# Design review: a nanobody against RusA

The target was endodeoxyribonuclease RusA, an enzyme that resolves Holliday junctions in DNA.

Target sequence: MISLTIHMVLFSKARPRVTSRGTFMPKDYQDKRKEMLRQIKEQYQGEPLEGPIRLELDVYGEGRADADNIIGAFMDTANKVLWVDDRVSIIPEIQVRWKKAARGSSRWEVRIYPLNCEQEPLF

Starting nanobody (VHH): QVQLVESGGGLVQAGGSLRLSCAASGFTISNQYVRWYRQAPGKEREWVAAISGSGGSTYYADSVKGRFTISRDNAKNTVYLQMNSLKPEDTAVYYCNVNVPLGPYSNEPYWGQGTQVTVSA

Predicted starting complex, target first:
Amino acid sequence: MISLTIHMVLFSKARPRVTSRGTFMPKDYQDKRKEMLRQIKEQYQGEPLEGPIRLELDVYGEGRADADNIIGAFMDTANKVLWVDDRVSIIPEIQVRWKKAARGSSRWEVRIYPLNCEQEPLF
Amino acid sequence: QVQLVESGGGLVQAGGSLRLSCAASGFTISNQYVRWYRQAPGKEREWVAAISGSGGSTYYADSVKGRFTISRDNAKNTVYLQMNSLKPEDTAVYYCNVNVPLGPYSNEPYWGQGTQVTVSA
């Protein structure tokens, strides 16, 4: 399994901006992704999981953002770092829970389990 | 072989202080992300504090912020939790945790056996 704690405020996946120079993500979102990636790589130096996997994500914060955008921010950042790709065949199981916390104590608790470890005890 | 041993628990009056230790063997704790959790009887284990591997960043749960301090002594291969201004609701078994790779696809969680902290009114 993989287990991580990311100490950051909850943030949402931003929409790409289309400009005359091309399509790119907003700077604030890019900066948040960079910090989240730094914390992930501090705690996990292994290979991306090839799947199938179960993702469990407990997010702590003030609860102002849409759930799908919170999930999207984490998965966008973790893609090709914790897992090889974000297809449903690689990540068929996702559990997300929100728990209220003050902004200064905001965090993301992440647990990732292989689903095809048939040699593991049931118990 | 990875092992964690917590110590320093005991009985203390409200307002008192304790210092917990988490001593590591079988690996070097100095670059590891180390977490303290606690569990009161009949409750789920809850996160308390953490110290990052590089840079020594520290993080605290709301319930302990300003009262507890996590620190590291690399020479002793040990992480500490200084607990000040203790309250009866801090009564729990305290566990340290580290996640260690056992191969290219894991950072497996290791836990100590825990140390009991009891805070009397």

The site on RusA comprised the N-terminal stretch from Met1 to His7, much of it a strand, a helix bearing Glu42 and Gln43, the following loop through Glu50, and a loop and strand spanning Ala102 to Glu109. Numbering is sequential along each chain and follows no antibody scheme.

Structures and outcomes alike came from computation, not from an assay. Each substitution was made in the working design, the best so far, and compared with it.

## 1. N99Y

The predicted affinity of the N99Y variant came out far behind that of the starting design. Asn99, in the binder's CDR3, had hydrogen-bonded to the backbone of target Ser3. The variant could not be placed reliably, but a bulky ring may fit poorly where a short amide met the strand.

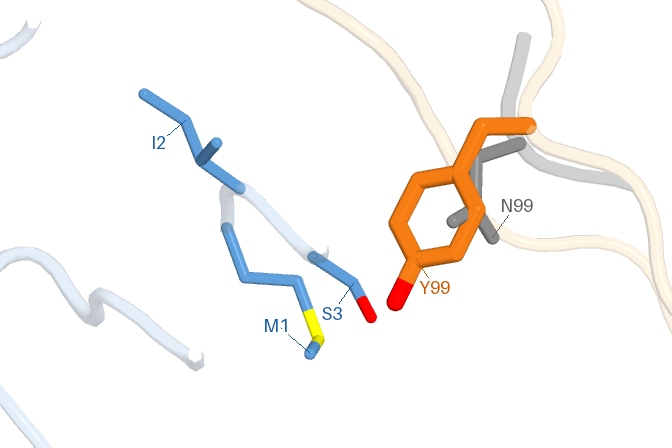
N99Y overlaid on the earlier pose, with the old side chain gray, the new one orange and target Met1, Ile2 and Ser3 blue. In every panel, a dashed line is a polar contact in that particular model; the discussion ignores those that don't recur across predictions.

## 2. N107L

With N107L, modelled binding weakened sharply. Asn107 in CDR3 had made a backbone hydrogen bond with target Met1 and rested against Ile2 and Tyr44, while its side chain bonded to the backbones of target Ser3 and Gln43. No dependable pose emerged. Leucine is similar in size but lacks the amide, which probably explains the loss.

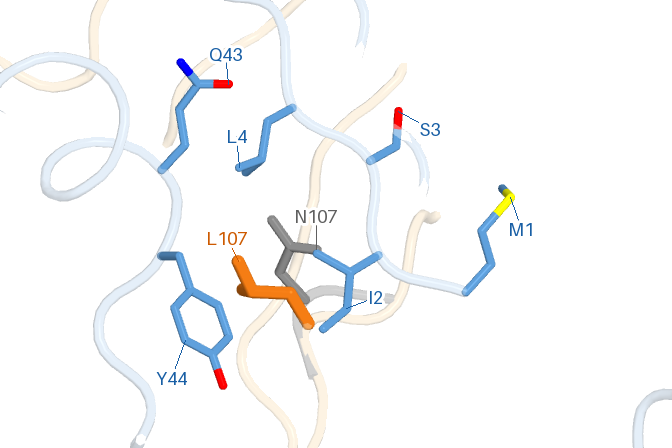
N107L among target Met1 to Leu4, Gln43 and Tyr44.

## 3. P104I

Introducing P104I into CDR3 greatly lowered predicted affinity. The backbone of binder Pro104 had hydrogen-bonded to target Tyr44 and the backbone of Glu47. The variant's placement was uncertain, though proline's ring may have held the loop in the shape those bonds required.

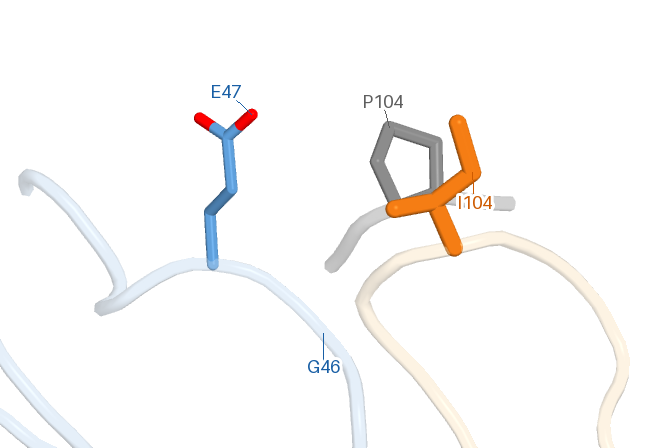
P104I beside target Gly46 and Glu47.

## 4. N107H

The N107H variant was expected to bind far less tightly than the working design, and it had no trustworthy pose. Histidine can form hydrogen bonds, so polarity alone seemed insufficient. Its ring probably could not reproduce the amide's bridge between target Ser3 and Gln43.

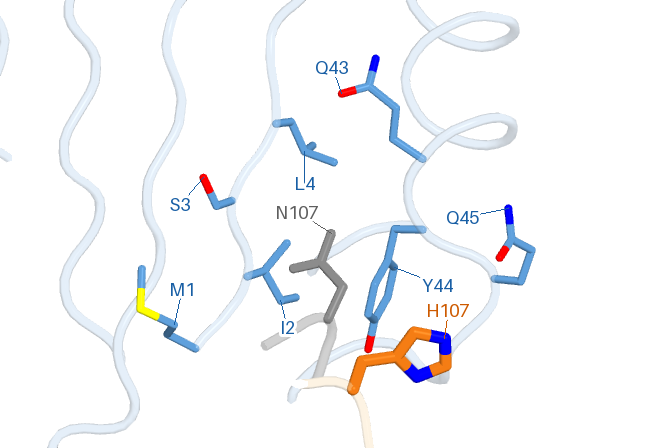
N107H overlaid on the earlier pose, near target Met1 to Leu4 and Gln43 to Gln45.

## 5. Y33H

The computed affinity of the Y33H variant came out about even with the working design, and the substitution was not kept. Tyr33 in CDR1 had hydrogen-bonded to target His7 and lain against both His7 and Gln43. Histidine retained only the Gln43 contact, suggesting that this position's link to His7 was dispensable.

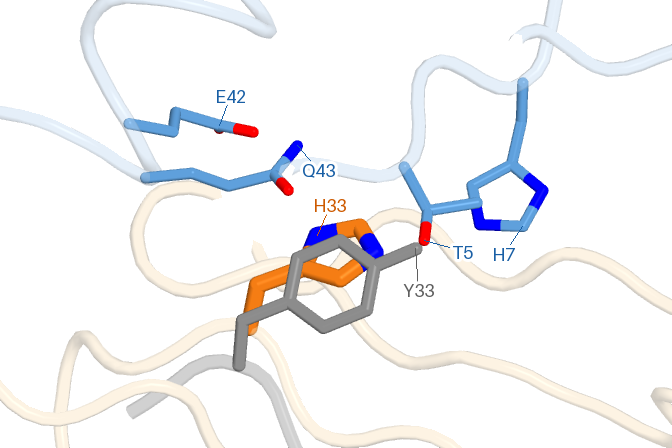
Y33H with target Thr5, His7, Glu42 and Gln43.

## 6. Y33D

With Y33D, predicted binding fell steeply, and the complex could not be modelled with confidence. Aspartate offers no ring to lay against target Gln43, and its negative charge may have been repelled by target Glu42.

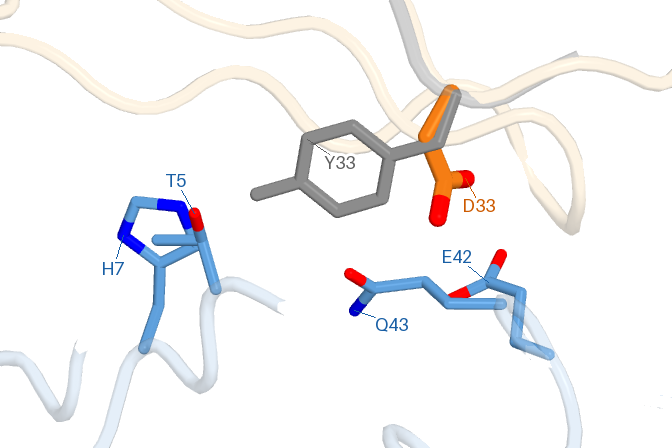
Y33D overlaid on the earlier pose, with target Thr5, His7, Glu42 and Gln43.

## 7. S52V

Introducing S52V into CDR2 lowered computed affinity. Binder Ser52 had hydrogen-bonded to target Glu42. Valine lacks a hydroxyl and makes a poor neighbor for a carboxylate, although without a reliable pose this explanation remained tentative.

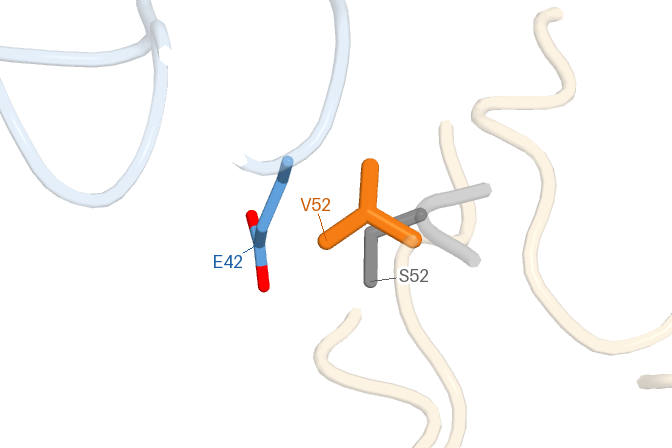
S52V beside target Glu42.

## 8. E108R

The E108R variant was predicted to bind much more weakly than the working design. Glu108 in CDR3 had hydrogen-bonded to the backbone of target Met1. The variant's position was unresolved, but replacing an acceptor with a longer, positively charged donor plausibly disrupted that bond.

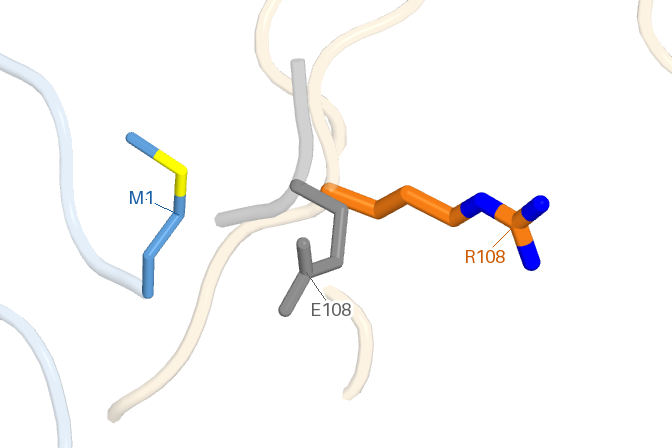
E108R overlaid on the earlier pose, beside target Met1.

## 9. A50S

The modelled affinity of the A50S variant came out ahead, making it the new working design. Ala50 in CDR2 had only grazed target His7, whereas serine pressed against it and formed a hydrogen bond. The added hydroxyl apparently gave the histidine a polar partner at little cost in space.

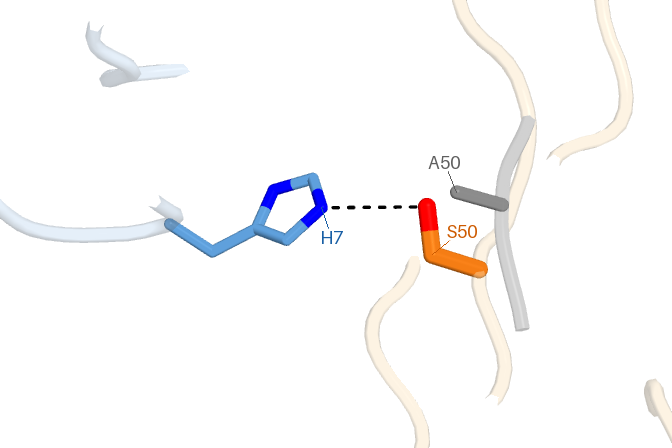
A50S beside target His7.

## 10. R35M

With R35M, predicted binding weakened. Arg35 in CDR1 had packed against and hydrogen-bonded to target Thr5, and formed a salt bridge with target Glu109. Methionine merely brushed Thr5 and His7. Binder Asn107 also lost its contacts with target Gln43 and Tyr44, and binder Glu108 its bond to target Met1. A polar anchor here may have helped seat CDR3.

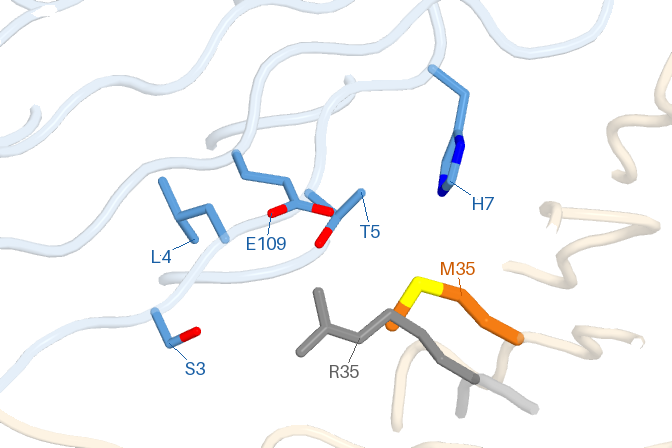
R35M with target Ser3 to Thr5, His7 and Glu109.

## 11. Y105E

Introducing Y105E into CDR3 cut modelled affinity severely. Binder Tyr105 had lain across target Glu47, Pro48 and Leu49. Glutamate kept only the Leu49 contact and brought a like charge near target Glu50, while binder Pro104 lost its bond to target Tyr44. Lost packing and repulsion probably outweighed gains elsewhere, including a salt bridge from binder Glu44 to target Lys99.

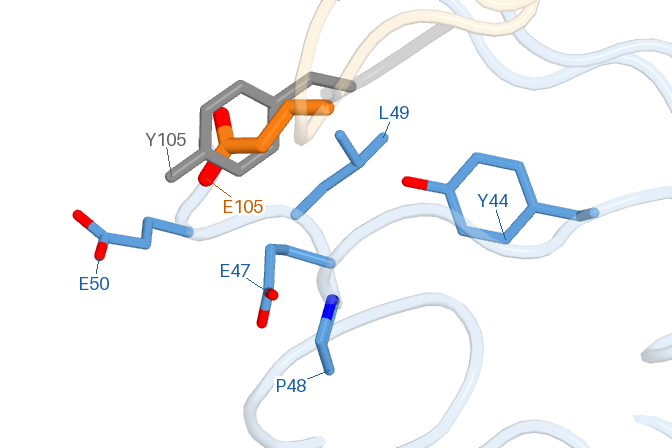
Y105E with target Tyr44 and Glu47 to Glu50.

## 12. Y59W

The Y59W variant was expected to bind far more tightly, and it became the working design. Both tyrosine and tryptophan at this CDR2 position packed against target His7, but the broader indole may have covered it better.

Nearby, binder Tyr33 moved its hydrogen bond from target His7 to Glu42. In CDR3, Asn107 gained a backbone bond with target Ser3, and Glu108 settled against target Met1. Part of the benefit may therefore have come from a closer fit across the interface.

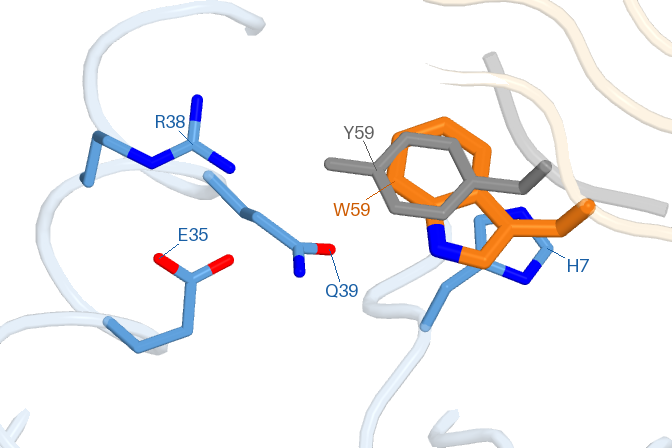
Y59W with target His7, Glu35, Arg38 and Gln39.

## 13. S50T

The predicted affinity of the S50T variant came out roughly level, so binder Ser50 stayed. Threonine preserved both the hydrogen bond and the packing with target His7. The hydroxyl appeared to be what mattered, with the extra methyl group simply tolerated.

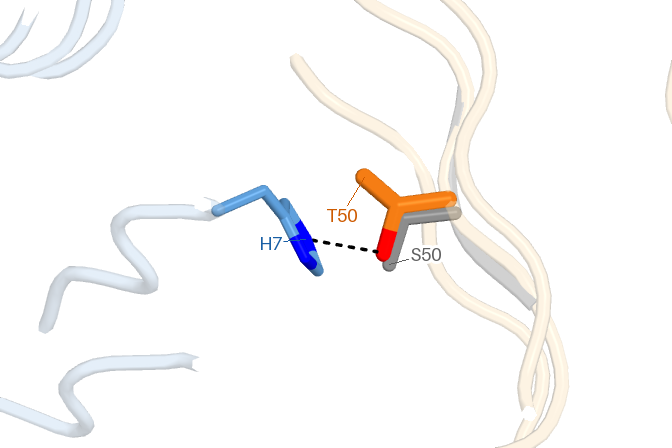
S50T beside target His7.

## 14. S106T

With S106T, computed binding held steady, and the working design was unchanged. Either residue at this CDR3 position made only glancing contact with target Met1, Ile2 and Tyr44, so a conservative change presumably had little to disturb.

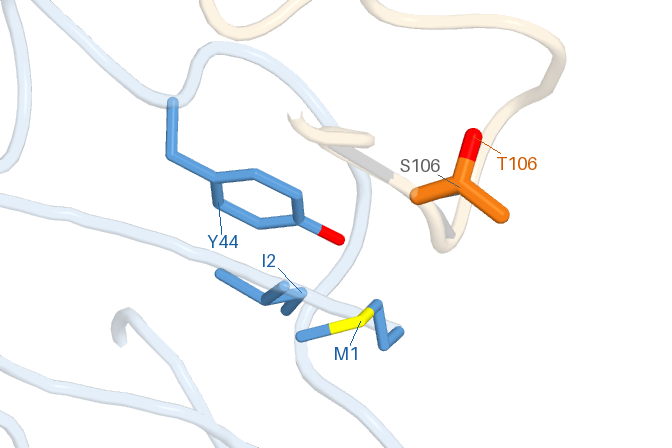
S106T near target Met1, Ile2 and Tyr44.

## 15. R35Y

Introducing R35Y raised predicted affinity, and the substitution was carried forward. By this stage binder Arg35 packed against target Thr5 and hydrogen-bonded to Thr5 and Gln43, without its earlier salt bridge. Tyrosine kept the packing and the Gln43 bond, and bonded to the backbone of Thr5. A rigid ring tipped with a hydroxyl may have linked strand and helix better than flexible arginine, with no need for a positive charge.

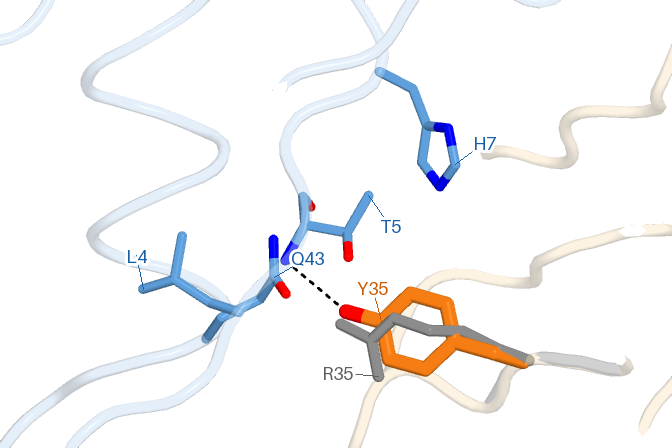
R35Y with target Leu4, Thr5, His7 and Gln43.

## 16. Y33S

The Y33S variant was predicted to bind less tightly than the working design. Binder Tyr33 had hydrogen-bonded to target Glu42 and leaned on Glu42 and Gln43, whereas serine scarcely reached Gln43. Binder Tyr35 also lost its bond to the backbone of target Thr5, although binder Asn107 regained contact with target Tyr44. Together with the histidine and aspartate results, this suggested that position 33 benefited from a ring against the helix.

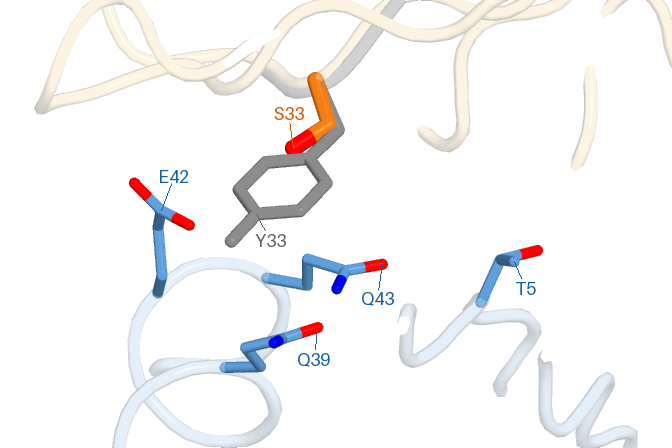
Y33S with target Thr5, Gln39, Glu42 and Gln43.

## 17. N107I

The computed affinity of the N107I variant came out far behind. Isoleucine kept the backbone pairing with target Met1 and Ser3 and packed against Ile2 and Tyr44. However, the side-chain bonds to the backbones of target Ser3 and Gln43 disappeared, as did the bond between binder Pro104 and target Glu47. Hydrophobic contact seemingly could not replace the amide.

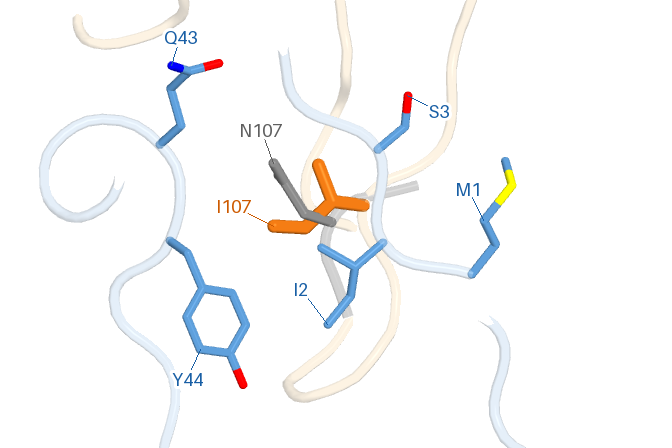
N107I among target Met1 to Ser3, Gln43 and Tyr44.

## The final design and what the predictions favored

The best design combined A50S, Y59W and R35Y, and was predicted to bind far better than the starting nanobody, with a confidently modelled interface.

Final sequence: QVQLVESGGGLVQAGGSLRLSCAASGFTISNQYVYWYRQAPGKEREWVASISGSGGSTWYADSVKGRFTISRDNAKNTVYLQMNSLKPEDTAVYYCNVNVPLGPYSNEPYWGQGTQVTVSA

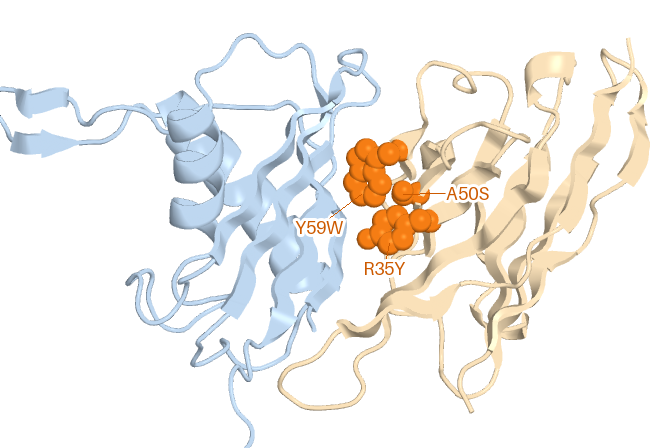
The final complex, with the target pale blue, the binder pale orange and the side chains changed by R35Y, A50S and Y59W as orange spheres.

The predictions favored preserving the CDR3 contacts. Binder Asn107 tolerated none of its tested replacements, and its compact amide appeared to tie the target's strand to its helix. Single trials also supported a short amide at binder position 99, proline at 104, an aromatic ring at 105 and an acidic side chain at 108.

The predicted gains lay in CDR1 and CDR2. Target His7 was best served by a small hydroxyl residue at binder position 50 and tryptophan at 59, while target Thr5 and Gln43 favored tyrosine at binder position 35. Position 33 did best with a ring, either tyrosine or histidine.

The predictions argued against nonpolar replacements for the hydrogen-bonding side chains at binder positions 35, 52 and 107, added bulk at 99, a small residue at 33, negative charge at 33 or 105, and charge reversal at 108.